Client: This site mixes acidic side chains, exposed backbone and nonpolar patches across helices, strands and loops. How does a nanobody cover such a surface without stranding polar groups that water would otherwise satisfy? The target is a C-type lectin domain-containing protein from Panagrolaimus sp. JU765, possibly just one domain of it.

Target: MFAGGSAFNFNSAQEICQKQNANVVSIHNEAENTIVGKLTTLEQGFKSHIVGVWIGLTYSNGAWNWTDGTTFNYQAWGDQDPDNVDRQKCVVFYPDGASDDDYDNYIMQWDTSTCTDNFLRVVCKKDSKSVPISEKP

Starting nanobody: QVQLQESGGGLVQAGGSLRLSCAASGIISEDYRTAWYRQTPGKQRERIAIIFPLDYTLYVDSVKGRFTISRDDAKNTMYLQMNSLIPEDTAVYYCNLKQNIDGRIRSFWGRGTQVTVSS

The two are predicted to dock like this:
């Protein structure tokens, strides 16, 4: 996991992971989704939407694709996602939720985002074994 | 569809303990998430404890060390052990189950059980 001093867009998230010889994380089941959440939770509930976490899912050629080339075989959308794929072609993971409404706040779920939006964190995954790589902020 | 039914609520003296149970029926995936919420009149429901796959648990500060969430997958039953109760714990307690259905995380709710802590 990487956290910068300021928020960054998806292209910067990819560059961060590439500097570590890694890819932005792909997620293939509920256990992997939970591991990403454990690595990234602030354990204090929702703080701000920009504390969301870039994951390596992008929309291109009419389909969702992991940027590491692995098979898209698992999804963890909130009730109303994915939407707006004409504009929102990147994806953010919310370990602590996307709002202060605990009733239904996307905790440990995905939401679409524009690839030029800015978030504080990214998770990188290295090599052919799906091993999360984290780096404290 | 999943149906949830809470039990174990009631009146208890401050310093006492209660164990809430939540029985689930219907089709439940192996990798479900479950939580306990509570609500006092005029306030929004508050998630106080949640358990994710791999037994990863989170608590709000007000209940840490006093409350324990657990589950028994063989019985499709979730629990909240509440120790060292204080009057501020008085609320309606709801269990919540979330599971991935067709790529979306769907919530299911129980009807709630009243917990009243007297001084």
């Amino acid at each position: 996991m990487f956290a910068g001093g300021s928020a960054f867009n998806f292209n910067s998230a990819q560059e961060i992971c590439q500097k570590q010889n890694a890819n932005v994380v792909s997620i293939h089941n509920e256990a992997e989704n939970t591991i990403v959440g454990k690595l990234t939770t602030l354990e204090q509930g929702f703080k701000s939407h920009i504390v969301g976490v870039w994951i390596g899912l992008t929309y291109s050629n009419g389909a969702w694709n992991w940027t590491d080339g692995t098979t898209f075989n698992y999804q963890a959308w909130g009730d109303q996602d994915p939407d707006n794929v004409d504009r929102q072609k990147c994806v953010v993971f919310y370990p602590d939720g996307a709002s202060d409404d605990d009733y239904d706040n996307y905790i440990m779920q995905w939401d679409t985002s524009t690839c030029t939006d800015n978030f504080l964190r990214v998770v990188c995954k290295k090599d052919s074994k799906s091993v999360p790589i984290s780096e404290k902020p | 569809q999943v149906q949830l039914q809470e039990s174990g609520g009631g009146l208890v003296q401050a310093g006492g303990s209660l164990r809430l149970s939540c029985a689930a029926s219907g089709i439940i995936s192996e990798d479900y998430r479950t939580a306990w919420y509570r609500q006092t009149p005029g306030k929004q429901r508050e998630r106080i404890a949640i358990i994710f796959p791999l037994d990863y648990t989170l608590y709000v500060d007000s209940v840490k060390g006093r409350f324990t969430i657990s589950r028994d997958d063989a019985k499709n039953t979730m629990y909240l052990q509440m120790n060292s109760l204080i009057p501020e714990d008085t609320a309606v307690y709801y269990c919540n189950l979330k599971q991935n259905i067709d790529g979306r995380i769907r919530s299911f709710w129980g009807r709630g059980t009243q917990v009243t802590v007297s001084s």

Consultant: The structures and outcomes here are a model's predictions, plausible but never measured. Numbering is sequential along each chain, with no antibody scheme. Each variant is compared with the running best, initially your starting nanobody.

Client: In the binder's CDR1, Arg33 forms a salt bridge with target Glu30, hydrogen-bonds to the backbone of Ile107 and Met108, and rests against Met108. Is the interaction likely to be reinforced by arginine 33 to tyrosine?

Consultant: No, likely undermined. The model cannot place this variant reliably. Tyrosine probably cannot replace arginine's charge and multiple hydrogen bonds in this setting.

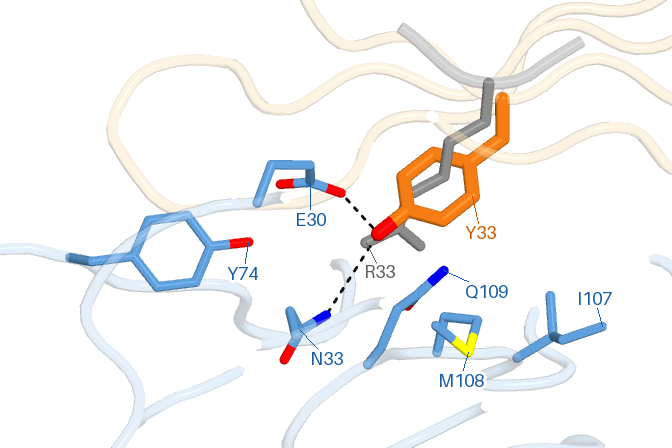
Arginine 33 to tyrosine near target Glu30, Ile107 and Met108, with the old side chain gray, the new one orange and target residues blue. In every panel, a dashed line is a polar contact in that particular model; only those that persist from model to model count as bonds in the text.

Client: Binder Arg106, in CDR3, pairs with target Asp79. What's the likely effect of arginine 106 to histidine?

Consultant: Likely no real change. His106 finds no lasting partner, and binder Gly103 and Ile105 lose their backbone hydrogen bonds to target Trp77. The contacts don't explain why this costs so little.

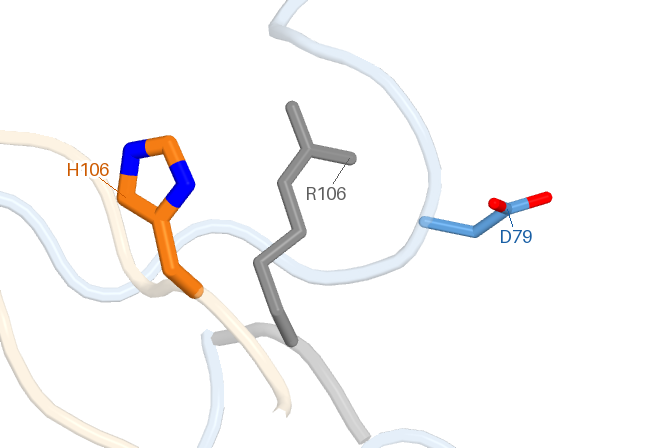
Arginine 106 to histidine beside target Asp79.

Client: Back to binder Arg33, which holds target Glu30, Ile107 and Met108. Briefly: arginine 33 to leucine and binding?

Consultant: Predicted to impair it greatly, with no dependable pose. Leucine presumably gives up the polar bonds without covering enough surface to compensate.

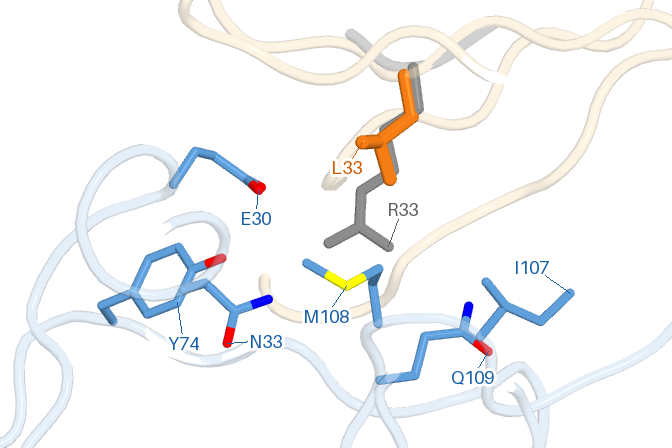
Arginine 33 to leucine near target Glu30, Ile107 and Met108.

Client: In CDR2, binder Phe52 lies against target Ile107 and Met108, and Tyr56 against Thr34 and Lys38. In CDR3, Lys98 grazes target Tyr103. Tell me plainly whether combining phenylalanine 52 to methionine, tyrosine 56 to threonine and lysine 98 to proline helps or harms binding.

Consultant: Harms, and badly, in the prediction. The pose becomes uncertain. Losing two rings or constraining the backbone with proline could each contribute.

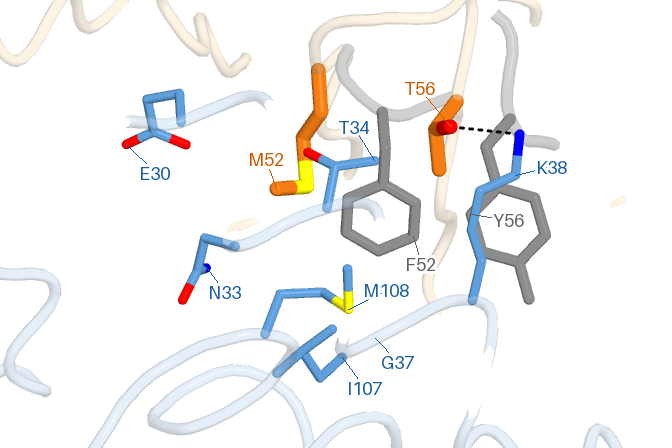
Tyrosine 56 to threonine and phenylalanine 52 to methionine near target Thr34, Lys38, Ile107 and Met108.

Client: Binder Arg104 hydrogen-bonds to the backbone of target Asp81. Is the interaction likely to be reinforced by arginine 104 to tyrosine?

Consultant: No, likely left as is. Tyr104 instead lies against target Gln75 and hydrogen-bonds to it, apparently an even trade.

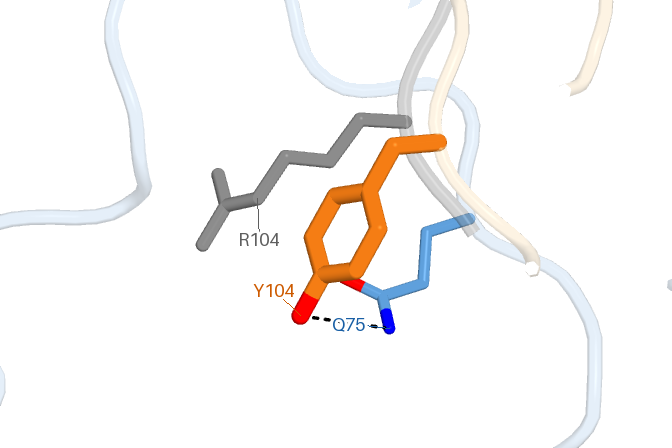
Arginine 104 to tyrosine beside target Gln75, with the old binder laid onto the new pose.

Client: Binder Tyr56 meets the target helix at Thr34 and Lys38. What's the likely effect of tyrosine 56 to tryptophan?

Consultant: Likely a gain in binding, so this becomes the running best. Trp56 keeps both partners and adds target Gly37, Thr41 and Met108, while binder Leu58 reaches target Glu43. Glycine has no side chain, which probably lets the broader ring settle close to the helix.

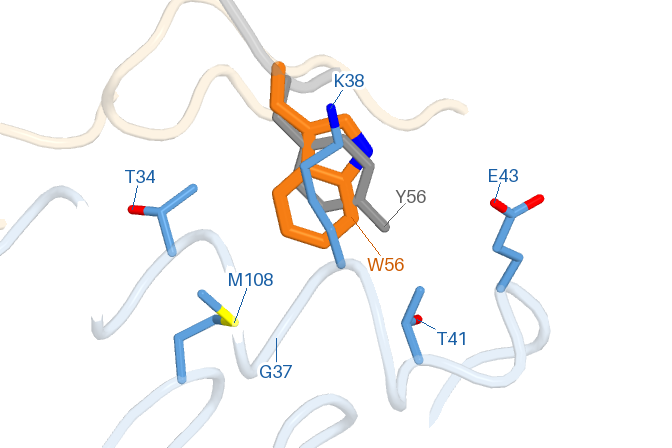
Tyrosine 56 to tryptophan among target Thr34, Gly37, Lys38, Thr41 and Met108.

Client: Binder Asp31 touches target Glu30, Arg33 holds Glu30, Ile107 and Met108, and Lys98 brushes Gln109. Briefly: aspartate 31 to glycine, arginine 33 to tyrosine and lysine 98 to tyrosine together, and binding?

Consultant: Predicted to improve it, and all three carry forward with Trp56. Tyr33 covers target Ile107 and Met108 and hydrogen-bonds to the Ile107 backbone. Gly31 only skims Glu30, Tyr98 lightly meets Ile107 and Gln109, and binder Leu54 leaves target Ala31.

Tyr33 fared poorly alone, so context matters. Perhaps removing an acid beside target Glu30 makes arginine's charge dispensable, but no single substitution can be credited.

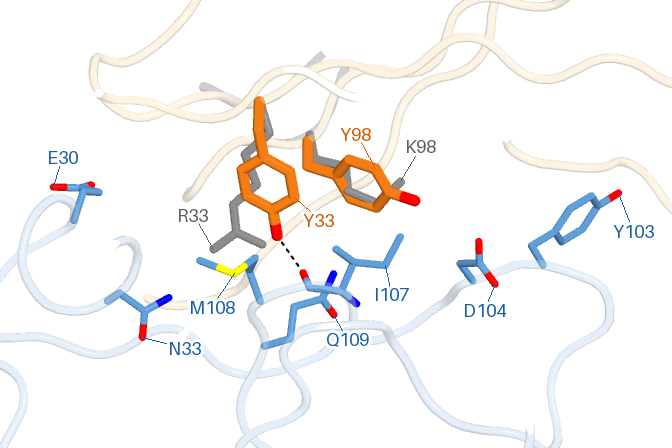
Arginine 33 to tyrosine and lysine 98 to tyrosine near target Glu30, Ile107, Met108 and Gln109.

Client: Binder Leu58 rests on target Glu43, and Arg106 pairs with Asp79. Tell me plainly whether leucine 58 to serine with arginine 106 to lysine helps or harms binding.

Consultant: The prediction is that it harms. Lys106 keeps the salt bridge and binder Arg45 gains one with target Asp102, but Ser58 hardly reaches Glu43 and binder Phe52 loses Ile107. Lost packing may outweigh the added charge pair.

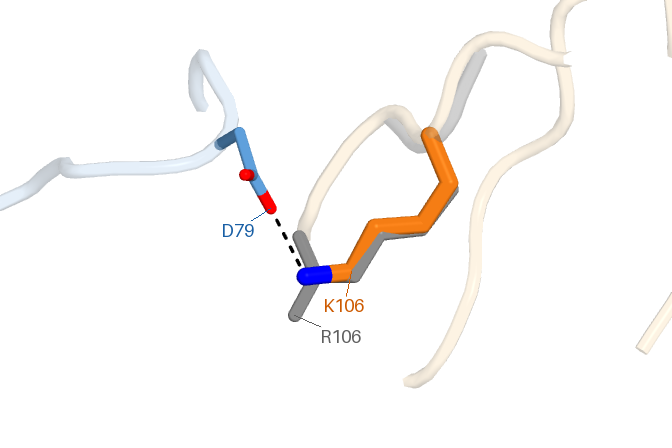
Arginine 106 to lysine beside target Asp79.

Client: Binder Trp56 spans target Thr34, Gly37, Lys38, Thr41 and Met108, while Tyr98 grazes Ile107 and Gln109. Is the interaction likely to be reinforced by tryptophan 56 to tyrosine with tyrosine 98 to lysine?

Consultant: No, likely undermined. Tyr56 reaches only Thr34 and Lys38, and binder Tyr33 stops nestling against Ile107 and Met108. Lys98 pairs with target Asp104, and the framework gains contacts with target Asp101 and Tyr103, but these apparently don't repay the lost coverage.

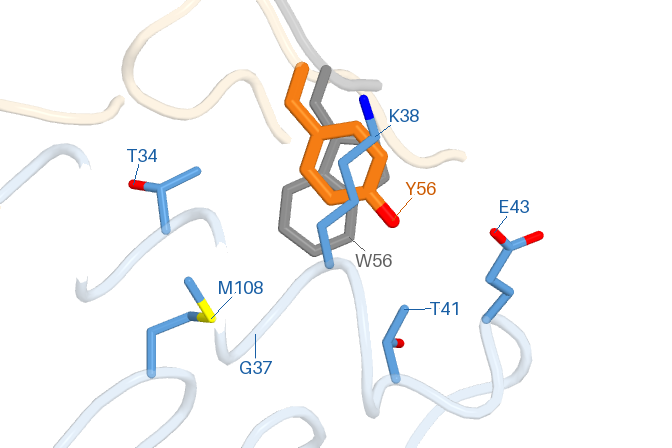
Tryptophan 56 to tyrosine among target Thr34, Gly37, Lys38, Thr41 and Met108.

Client: Binder Tyr33 covers target Ile107 and Met108 and bonds to the Ile107 backbone. Pro53, in CDR2, touches target Thr34. What's the likely effect of tyrosine 33 to phenylalanine with proline 53 to isoleucine?

Consultant: Likely a gain in binding, and both join the running best. Phe33 keeps the packing without the hydrogen bond, and Ile53 spreads over target Glu30, Ala31 and Thr34. Binder Leu54 gains target Ala31 and Ile35, and Tyr98 settles onto Ile107, which binder Arg47 and Phe52 release. Fuller nonpolar coverage of the helix is a plausible cause, though neither substitution is isolated.

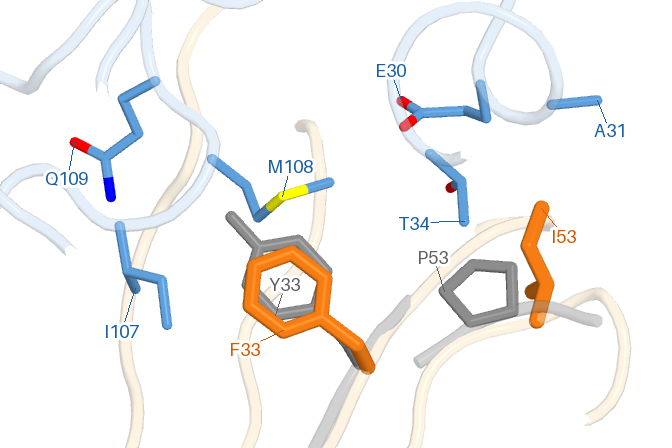
Tyrosine 33 to phenylalanine and proline 53 to isoleucine near target Glu30, Ala31, Thr34, Ile107 and Met108.

Client: Binder Gly31 skims target Glu30, Phe33 covers Ile107 and Met108, and Ile101 has no regular partner. Briefly: glycine 31 to aspartate, phenylalanine 33 to tyrosine and isoleucine 101 to valine together, and binding?

Consultant: Expected to impair it severely. Asp31 presses against Glu30, and Tyr33 bonds to the Ile107 backbone but packs only against Met108. Val101 stays unengaged, and binder Leu54 loses target Ile35. Repulsion between the acids, with no Arg33 to offset it, would fit both this and the lone Tyr33 variant, but remains an inference.

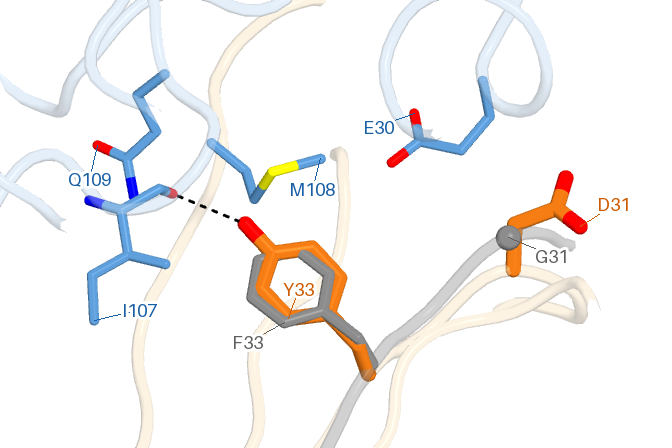
Phenylalanine 33 to tyrosine and glycine 31 to aspartate near target Glu30, Ile107 and Met108.

Client: The binder's own Glu30 makes no lasting contact, while Ile53 covers target Glu30, Ala31 and Thr34. Tell me plainly whether glutamate 30 to leucine with isoleucine 53 to threonine helps or harms binding.

Consultant: Harms, according to the model. Leu30 finds no partner either. Thr53 hydrogen-bonds to Thr34 and binder Asp61 engages target Gln44, but binder Leu54 loses Ala31, Thr34 and Ile35. The polar bonds seem a poor exchange for that nonpolar cover.

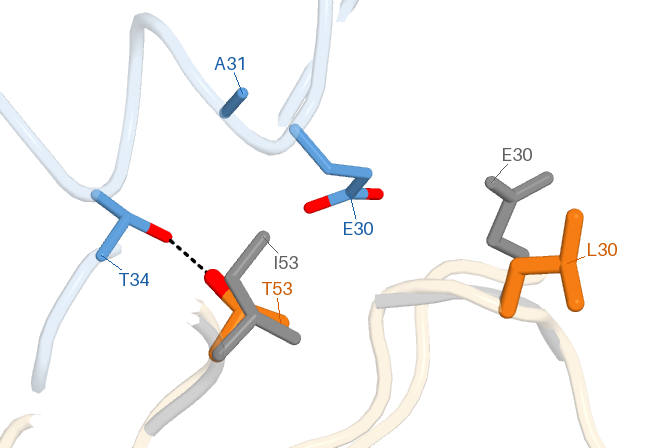
Isoleucine 53 to threonine and glutamate 30 to leucine, with target Glu30, Ala31 and Thr34.

Client: Binder Ser107, in CDR3, has no consistent hold on the target. Is the interaction likely to be reinforced by serine 107 to arginine?

Consultant: No, likely left as is. Arg107 hydrogen-bonds to the backbone of target Asp102 and Tyr103 and leans on Tyr103, but binder Trp109 loses that ring. The changes probably cancel.

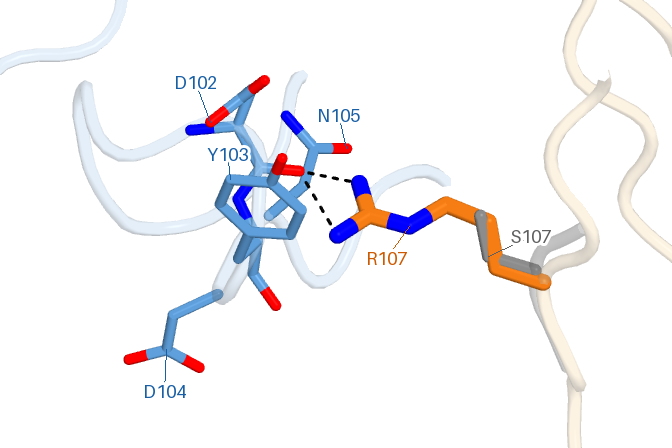
Serine 107 to arginine beside target Asp102 and Tyr103.

Client: Binder Gly103 and Ile105 both form backbone hydrogen bonds with target Trp77, and Ile105 sits against Ala76 and Gln109. What's the likely effect of glycine 103 to glutamine with isoleucine 105 to tyrosine?

Consultant: Likely a loss in binding. Those contacts survive, Gln103 adds packing and a backbone hydrogen bond at target Gln75, and Tyr105 bonds to target Glu30. The contacts leave the loss unexplained, though the bulkier residues might strain the loop.

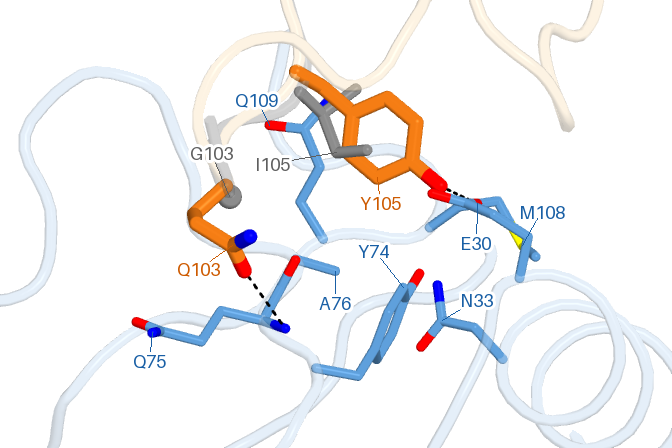
Isoleucine 105 to tyrosine and glycine 103 to glutamine near target Glu30, Gln75, Ala76 and Gln109.

Client: Binder Asn100 hydrogen-bonds to target Glu30 and the Gln75 backbone. Briefly: asparagine 100 to glutamate and binding?

Consultant: Predicted to impair it sharply, leaving no trustworthy pose. Glutamate lacks asparagine's side-chain hydrogen bond donor and probably brings a repelling charge close to Glu30.

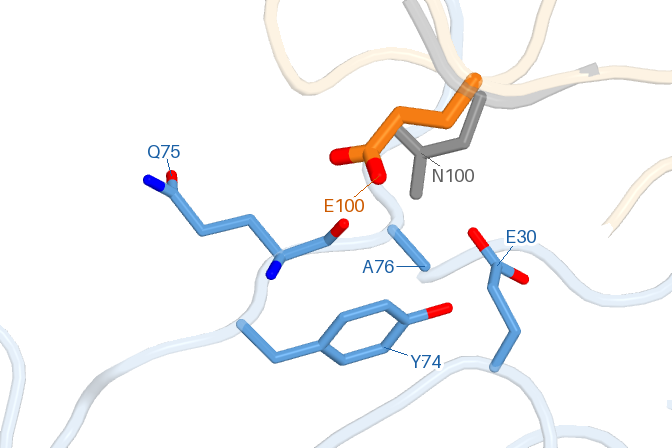
Asparagine 100 to glutamate near target Glu30 and Gln75, with the variant laid onto the earlier design's pose.

Client: Which design comes out best overall?

Consultant: The one carrying Gly31, Phe33, Ile53, Trp56 and Tyr98. It is predicted to bind far better than the start, with a confidently modelled interface.

Final nanobody: QVQLQESGGGLVQAGGSLRLSCAASGIISEGYFTAWYRQTPGKQRERIAIIFILDWTLYVDSVKGRFTISRDDAKNTMYLQMNSLIPEDTAVYYCNLYQNIDGRIRSFWGRGTQVTVSS

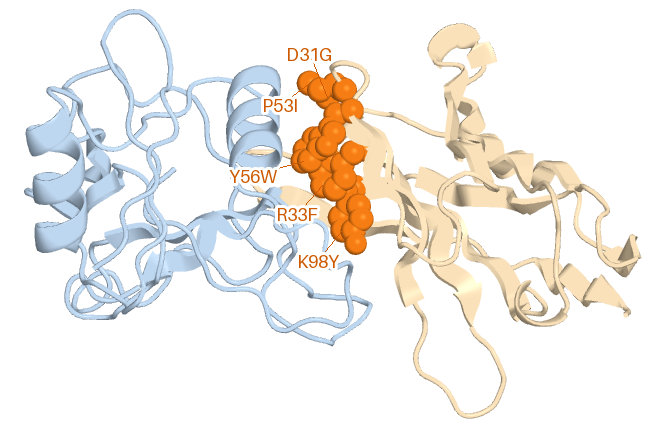
The whole final complex, with the target pale blue, the binder pale orange and side chains that differ from the start as orange spheres.

Client: What does this target want from a binder?

Consultant: The predictions favor broad nonpolar coverage of the target helix from Glu30 to Lys38, with tryptophan at binder position 56 and aliphatic residues at 53 and 54, flanked by Leu58 against target Glu43. They favor aromatic rings over target Ile107 and Met108, supplied by binder Phe33, Phe52 and Tyr98, with glycine at 31.

In CDR3, they favor a neutral hydrogen bond donor at 100, and Gly103 and Ile105 pairing with the backbone of target Trp77. Binder positions 104, 106 and 107 appear more tolerant.

They disfavor uncompensated acids near target Glu30, removing binder Arg33 with no accompanying change, enlarging 103 and 105 together, and trading packing for extra hydrogen bonds or salt bridges.